Side-chain substitutions in a minibinder for an ArsR/SmtB metalloregulator

The target is a metalloregulator ArsR/SmtB family transcription factor from Actinomycetes.

Target sequence: MFAALAHRSRRDILRHLRSRDFVRAGDIGDALGIGPSTLSGHLRMLRAAGLVETRRRGTEIQYRLQMTVLDEAILLLHGLRPERADAATGPHPTDPRDRPARE

Starting binder sequence: SEEERIERKLRRNLRIRRRTLLALREVGPENPEAREILEDILEIFEENIAIYRRALRRIRARR

Every structure and change in binding described here is a computational prediction, not an experimental observation.

Round 1. The first substitution is tyrosine 52 to leucine, on the binder's second helix, where Tyr52 just grazes the target's Ser19. Would you keep this variant or drop it? Result: Drop it; predicted binding suffers badly. Leu52 makes no lasting contact, and binder residues Glu30, Ile37 and Leu38 lose their packing against the target's Pro82, Leu77 and Ile74, respectively. The small local contact hardly explains this, though the ring may help set how the helix lies.

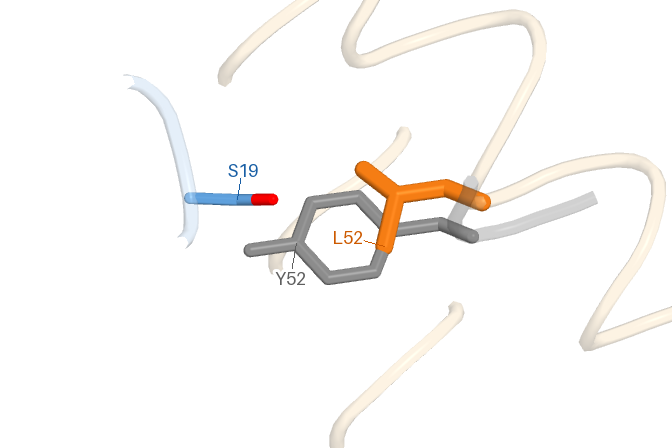
Tyrosine 52 to leucine near the target's Ser19, with the old side chain in gray, the new one in orange and the target's residues in blue. The close-ups each come from a single predicted structure, whose polar contacts are dashed; some don't hold up in repeat predictions, and the text doesn't count them.

Round 2. The binder's Leu38, on the second helix, rests against the target's Ile74 and Leu77. Should we expect leucine 38 to methionine to leave binding intact, or change it? Result: Change it, much for the worse, according to the prediction. The variant cannot be placed reliably on the target. Perhaps this hydrophobic patch suits leucine's branched shape better than a longer, more flexible chain.

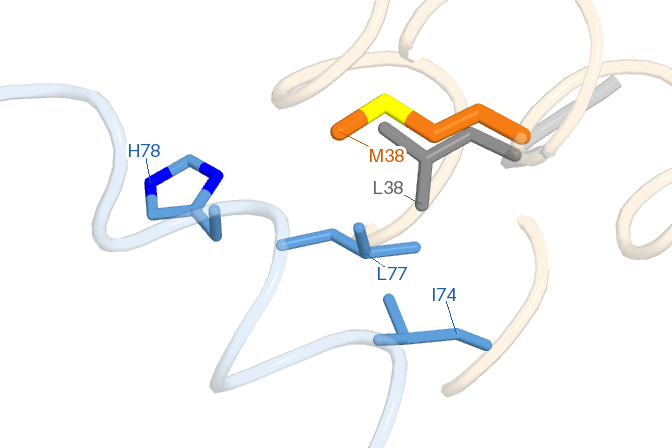
Leucine 38 to methionine, with the target's Ile74, Leu77 and His78.

Round 3. Val27, on the binder's first helix, lightly brushes the target's Leu77 and Arg81. With valine 27 to tryptophan, is predicted binding tightened or loosened? Result: Loosened, and by a lot. No dependable bound arrangement emerges, so the reason is a guess: the bulky indole may need more room than this spot offers.

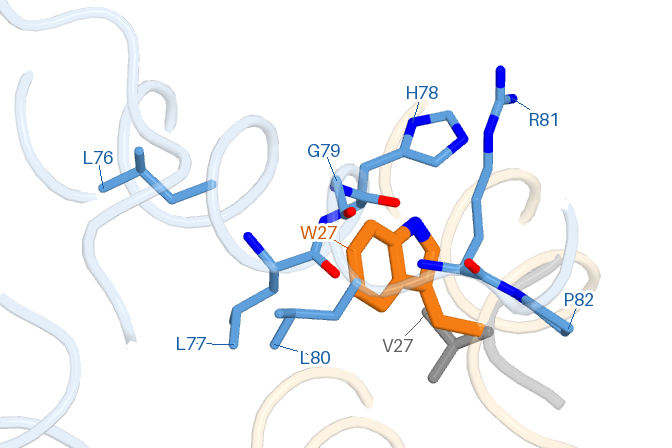
Valine 27 to tryptophan, laid onto the earlier design's pose, with target residues Leu76 through Pro82.

Round 4. Arg19, on the binder's first helix, forms a salt bridge with the target's Asp71. Quick check on arginine 19 to lysine: gain, loss, or wash? Result: A large predicted loss. The binder's position becomes uncertain even though the positive charge remains. Pairing with the aspartate may depend on arginine's reach and its broad guanidinium group.

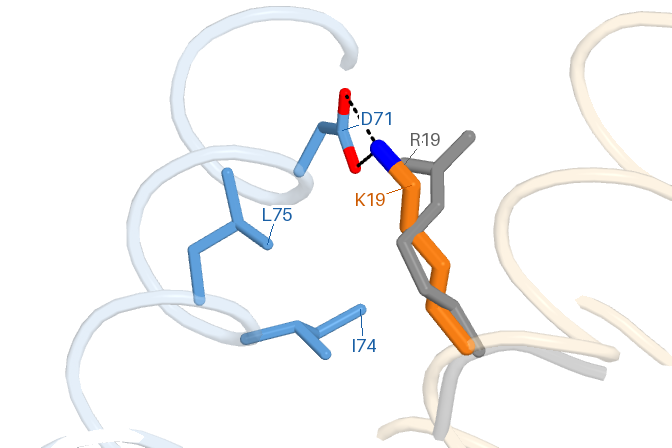
Arginine 19 to lysine, with the target's Asp71, Ile74 and Leu75.

Round 5. Ile41, in the binder's second helix, sits against the target's Leu70 and Ile74. Would you keep isoleucine 41 to leucine or drop it? Result: Keep it; predicted binding improves greatly, making this the best design so far. Leu41 meets the target's Leu5 and Leu70, while the binder's Thr20 and Phe45 both pick up the target's Ile74. Moving the side chain's branch farther from the backbone probably lets these hydrophobic surfaces fit together better, and leucine also tends to favor a helix.

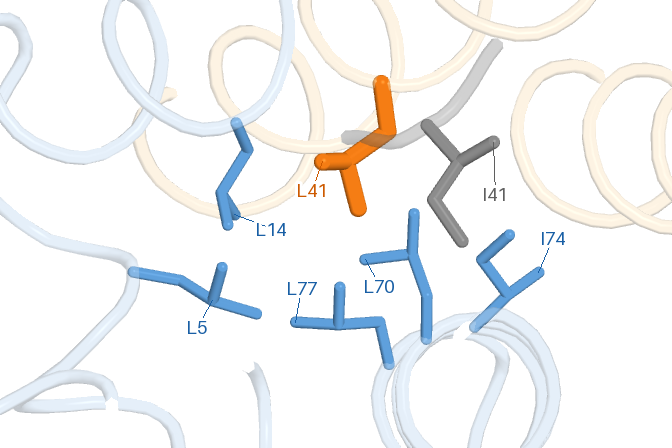
Isoleucine 41 to leucine, with the target's Leu5, Leu14, Leu70, Ile74 and Leu77.

Round 6. With Leu41 carried forward, the next substitution is arginine 15 to tyrosine, on the binder's first helix. This arginine has no consistent partner on the target. Does predicted binding stay intact, or change? Result: It changes, sharply for the worse. The model finds no convincing placement, and the contacts do not explain why.

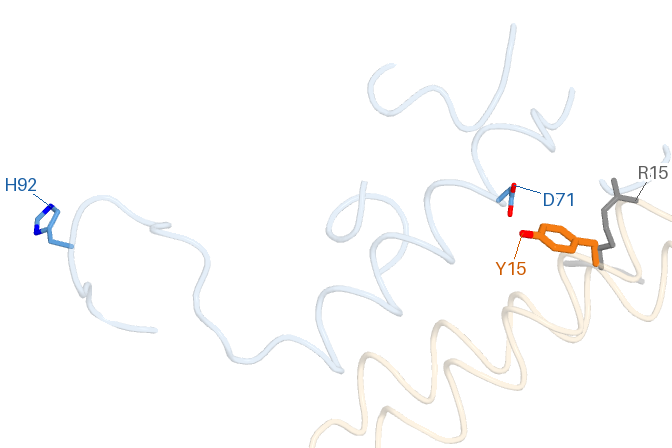
The binder's arginine 15 to tyrosine, with the target's Asp71 and His92.

Round 7. The binder's Phe45, on the second helix, nestles among the target's Met67, Leu70 and Ile74. Does phenylalanine 45 to tyrosine tighten or loosen the modelled binding? Result: It loosens it greatly, by the look of the prediction. There is no trustworthy complex to inspect, but the added hydroxyl would plausibly be crowded among greasy side chains, with no hydrogen-bond partner.

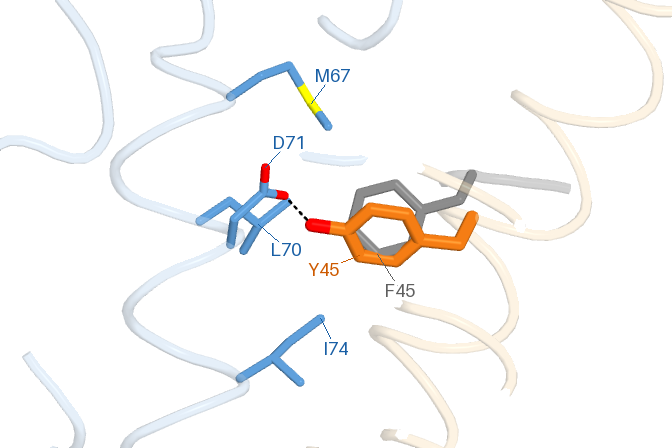
Phenylalanine 45 to tyrosine, with the target's Met67, Leu70, Asp71 and Ile74.

Round 8. Phenylalanine 45 to valine replaces the same binder ring, which lies against the target's Met67, Leu70 and Ile74. Gain, loss, or wash? Result: A heavy loss in predicted binding. Val45 only skims Met67, and the binder's Asn48 loses a hydrogen bond to the target's Ser19. Together with the tyrosine variant, this suggests that the site needs a side chain both large and nonpolar.

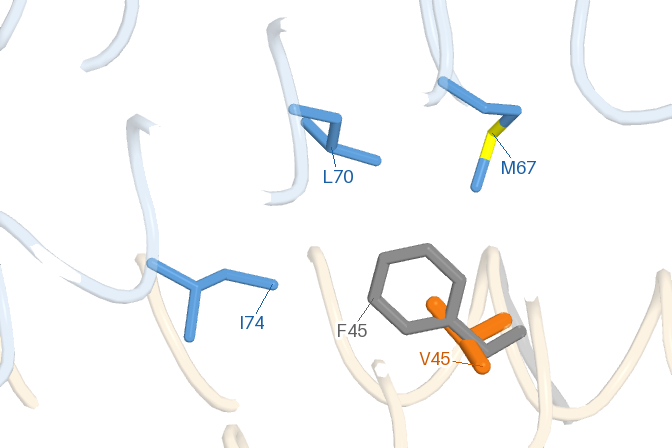
Phenylalanine 45 to valine, with the target's Met67, Leu70 and Ile74.

Round 9. Arginine 15 to leucine returns to the binder's Arg15, which makes no regular contact with the target. Keep it or drop it? Result: Drop it; computed binding is far weaker. Leu15 finds no stable partner either, and the binder's Thr20 comes away from the target's Ile74. Since both uncharged replacements fare poorly, the arginine may contribute indirectly, through its charge or by supporting the first helix.

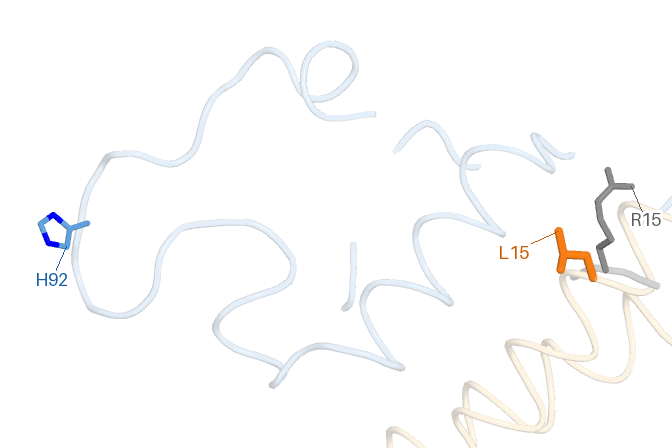
The binder's arginine 15 to leucine, with the target's His92.

Round 10. Glu33, early in the binder's second helix, makes glancing contact with the target's Ala6. Should we expect glutamate 33 to phenylalanine to leave binding intact, or change it? Result: Change it, for the worse, the model says. Phe33 does pack against Ala6, so that contact does not account for the decline. A partly exposed position near the start of a helix may simply suit glutamate better.

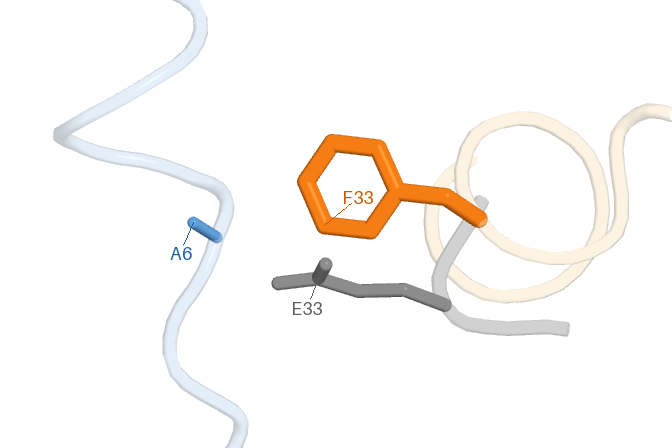
Glutamate 33 to phenylalanine, with the target's Ala6.

Round 11. The binder's Arg19 still has its salt bridge to the target's Asp71. With arginine 19 to leucine, is predicted binding tightened or loosened? Result: Loosened, by a wide margin. As with lysine, the binder settles into no reliable position. Leucine cannot form a salt bridge, and the two variants together point to a specific need for arginine.

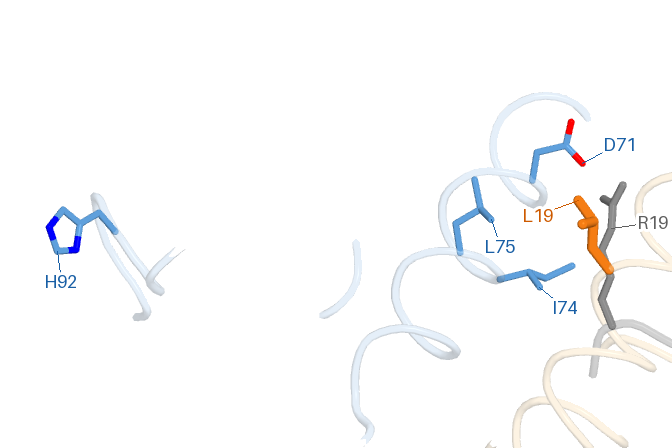
Arginine 19 to leucine, with the target's Asp71, Ile74, Leu75 and His92.

Round 12. Glu30 ends the binder's first helix and, in the best design so far, has no persistent contact with the target. Quick check on glutamate 30 to isoleucine: gain, loss, or wash? Result: A predicted gain, and Ile30 is carried forward. It packs against the target's Arg81 and Pro82. Nearby, the binder's Glu26 gains packing with Arg81, and its Val27 with the target's His78 and Arg81. In exchange, the binder's Ile37 leaves the target's Leu77, and its Leu38 and Phe45 leave the target's Ile74. A nonpolar surface against proline and the arginine's hydrocarbon stem seems to outweigh those losses.

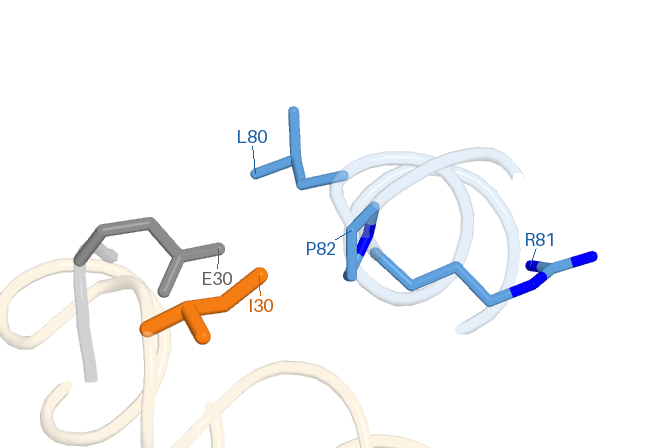
Glutamate 30 to isoleucine, with the target's Leu80, Arg81 and Pro82.

Round 13. Asn31, in the loop between the binder's helices, only just reaches the target's Leu80. Would you keep asparagine 31 to serine or drop it? Result: Drop it; predicted binding falls steeply. Ser31 holds no steady contact. The binder's Leu38 and Phe45 regain the target's Ile74, but its Glu26 loses packing with the target's Arg81, and its Val27 with the target's His78 and Leu80. Asparagine may shape the turn that presents the end of the first helix.

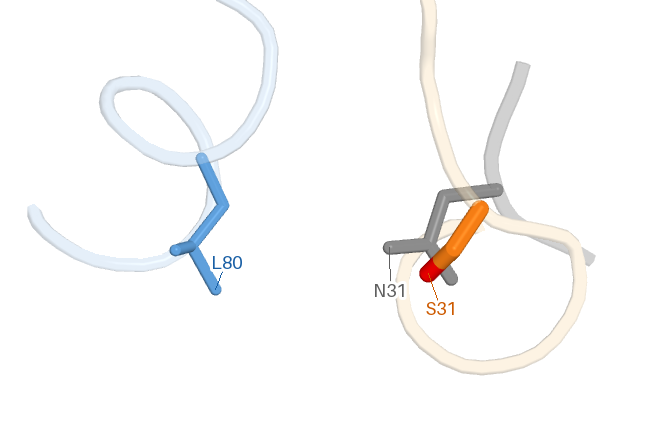
Asparagine 31 to serine, with the target's Leu80.

Round 14. The binder's Val27 now tucks against the target's His78, Leu80 and Arg81. Does valine 27 to alanine leave predicted binding intact, or change it? Result: It changes it, much for the worse. Ala27 keeps none of those contacts. The binder's Glu26 also stops packing against Arg81, although its Ile37 recovers the target's Leu77. With tryptophan apparently too large and alanine too small, this position seems to call for a medium-sized side chain.

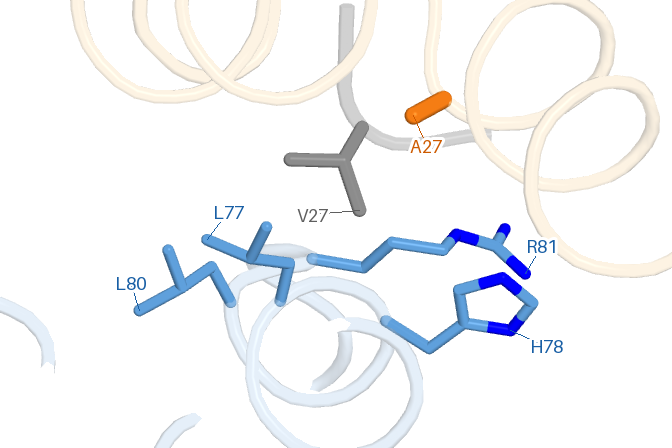
Valine 27 to alanine, with the target's Leu77, His78, Leu80 and Arg81.

Round 15. In the best design so far, the binder's Leu38 leans on the target's Leu77. With leucine 38 to alanine, is modelled binding tightened or loosened? Result: Loosened, going by the prediction. Ala38 scarcely reaches Leu77, which the binder's Ile37 now contacts. The binder's Ile30 and Ile51 lose the target's Arg81 and Arg18, respectively. Alanine probably leaves a gap, and the earlier methionine variant suggests that shape matters as well as bulk.

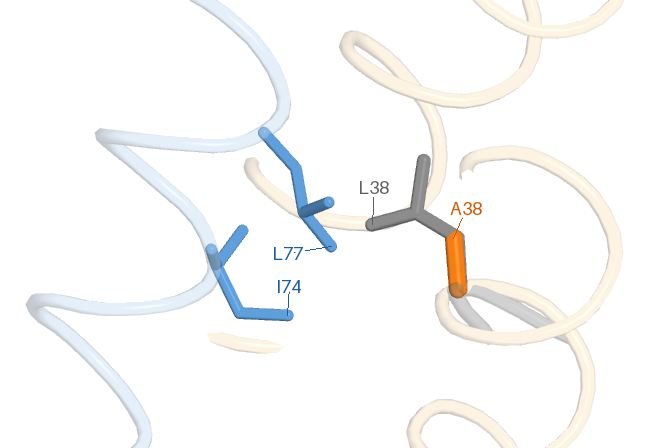
Leucine 38 to alanine, with the target's Ile74 and Leu77.

Round 16. Ile51, on the binder's second helix, lies against the target's Arg18. Is isoleucine 51 to glutamine a gain, a loss, or a wash? Result: A wash; predicted binding is about the same, and Ile51 stays. Gln51 forms a hydrogen bond with the target's Ser19, which may roughly make up for the lost packing.

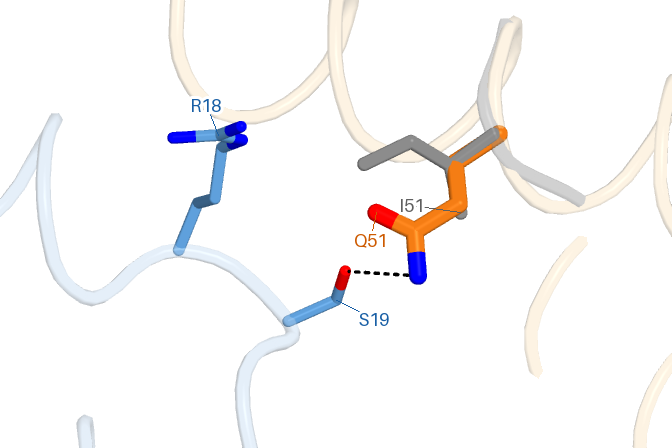
Isoleucine 51 to glutamine, with the target's Arg18 and Ser19.

The best design overall combines isoleucine 41 to leucine with glutamate 30 to isoleucine. It is predicted to bind far better than the starting design, and its interface is modelled with confidence.

Final binder sequence: SEEERIERKLRRNLRIRRRTLLALREVGPINPEAREILEDLLEIFEENIAIYRRALRRIRARR

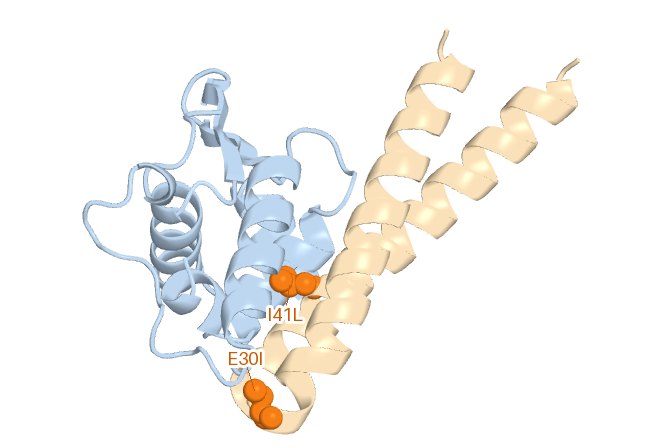
The whole final complex, with the target in pale blue, the binder in pale orange and the side chains that differ from the start as orange spheres.

So what does this target want from a binder? The predictions favor a closely fitted hydrophobic center. That means binder Leu41 against the target's Leu5, Leu70 and Ile74, binder Phe45 against the target's Met67 and Leu70, and binder Leu38 against the target's Leu77. At the end of the first helix, they favor branched nonpolar side chains, Val27 and Ile30, facing the target's stretch from His78 to Pro82.

Around that center, the predictions favor arginine at binder position 19, paired with the target's Asp71. The final model also has salt bridges from the binder's Glu36 and Asp40 to the target's Arg11, and hydrogen bonding from the binder's Asn48 to the target's Ser19, though no substitution tests these. Binder position 51 accepts either isoleucine or glutamine.

As for what to avoid in the binder, the predictions go against shrinking positions 27, 38 or 45, and against tryptophan at 27 or phenylalanine at 33. Even mild-looking swaps, such as lysine at 19, methionine at 38 and tyrosine at 45, carry large predicted costs. The predictions also favor keeping the binder's Arg15, Asn31 and Tyr52, all of which appear to matter despite touching little or none of the target.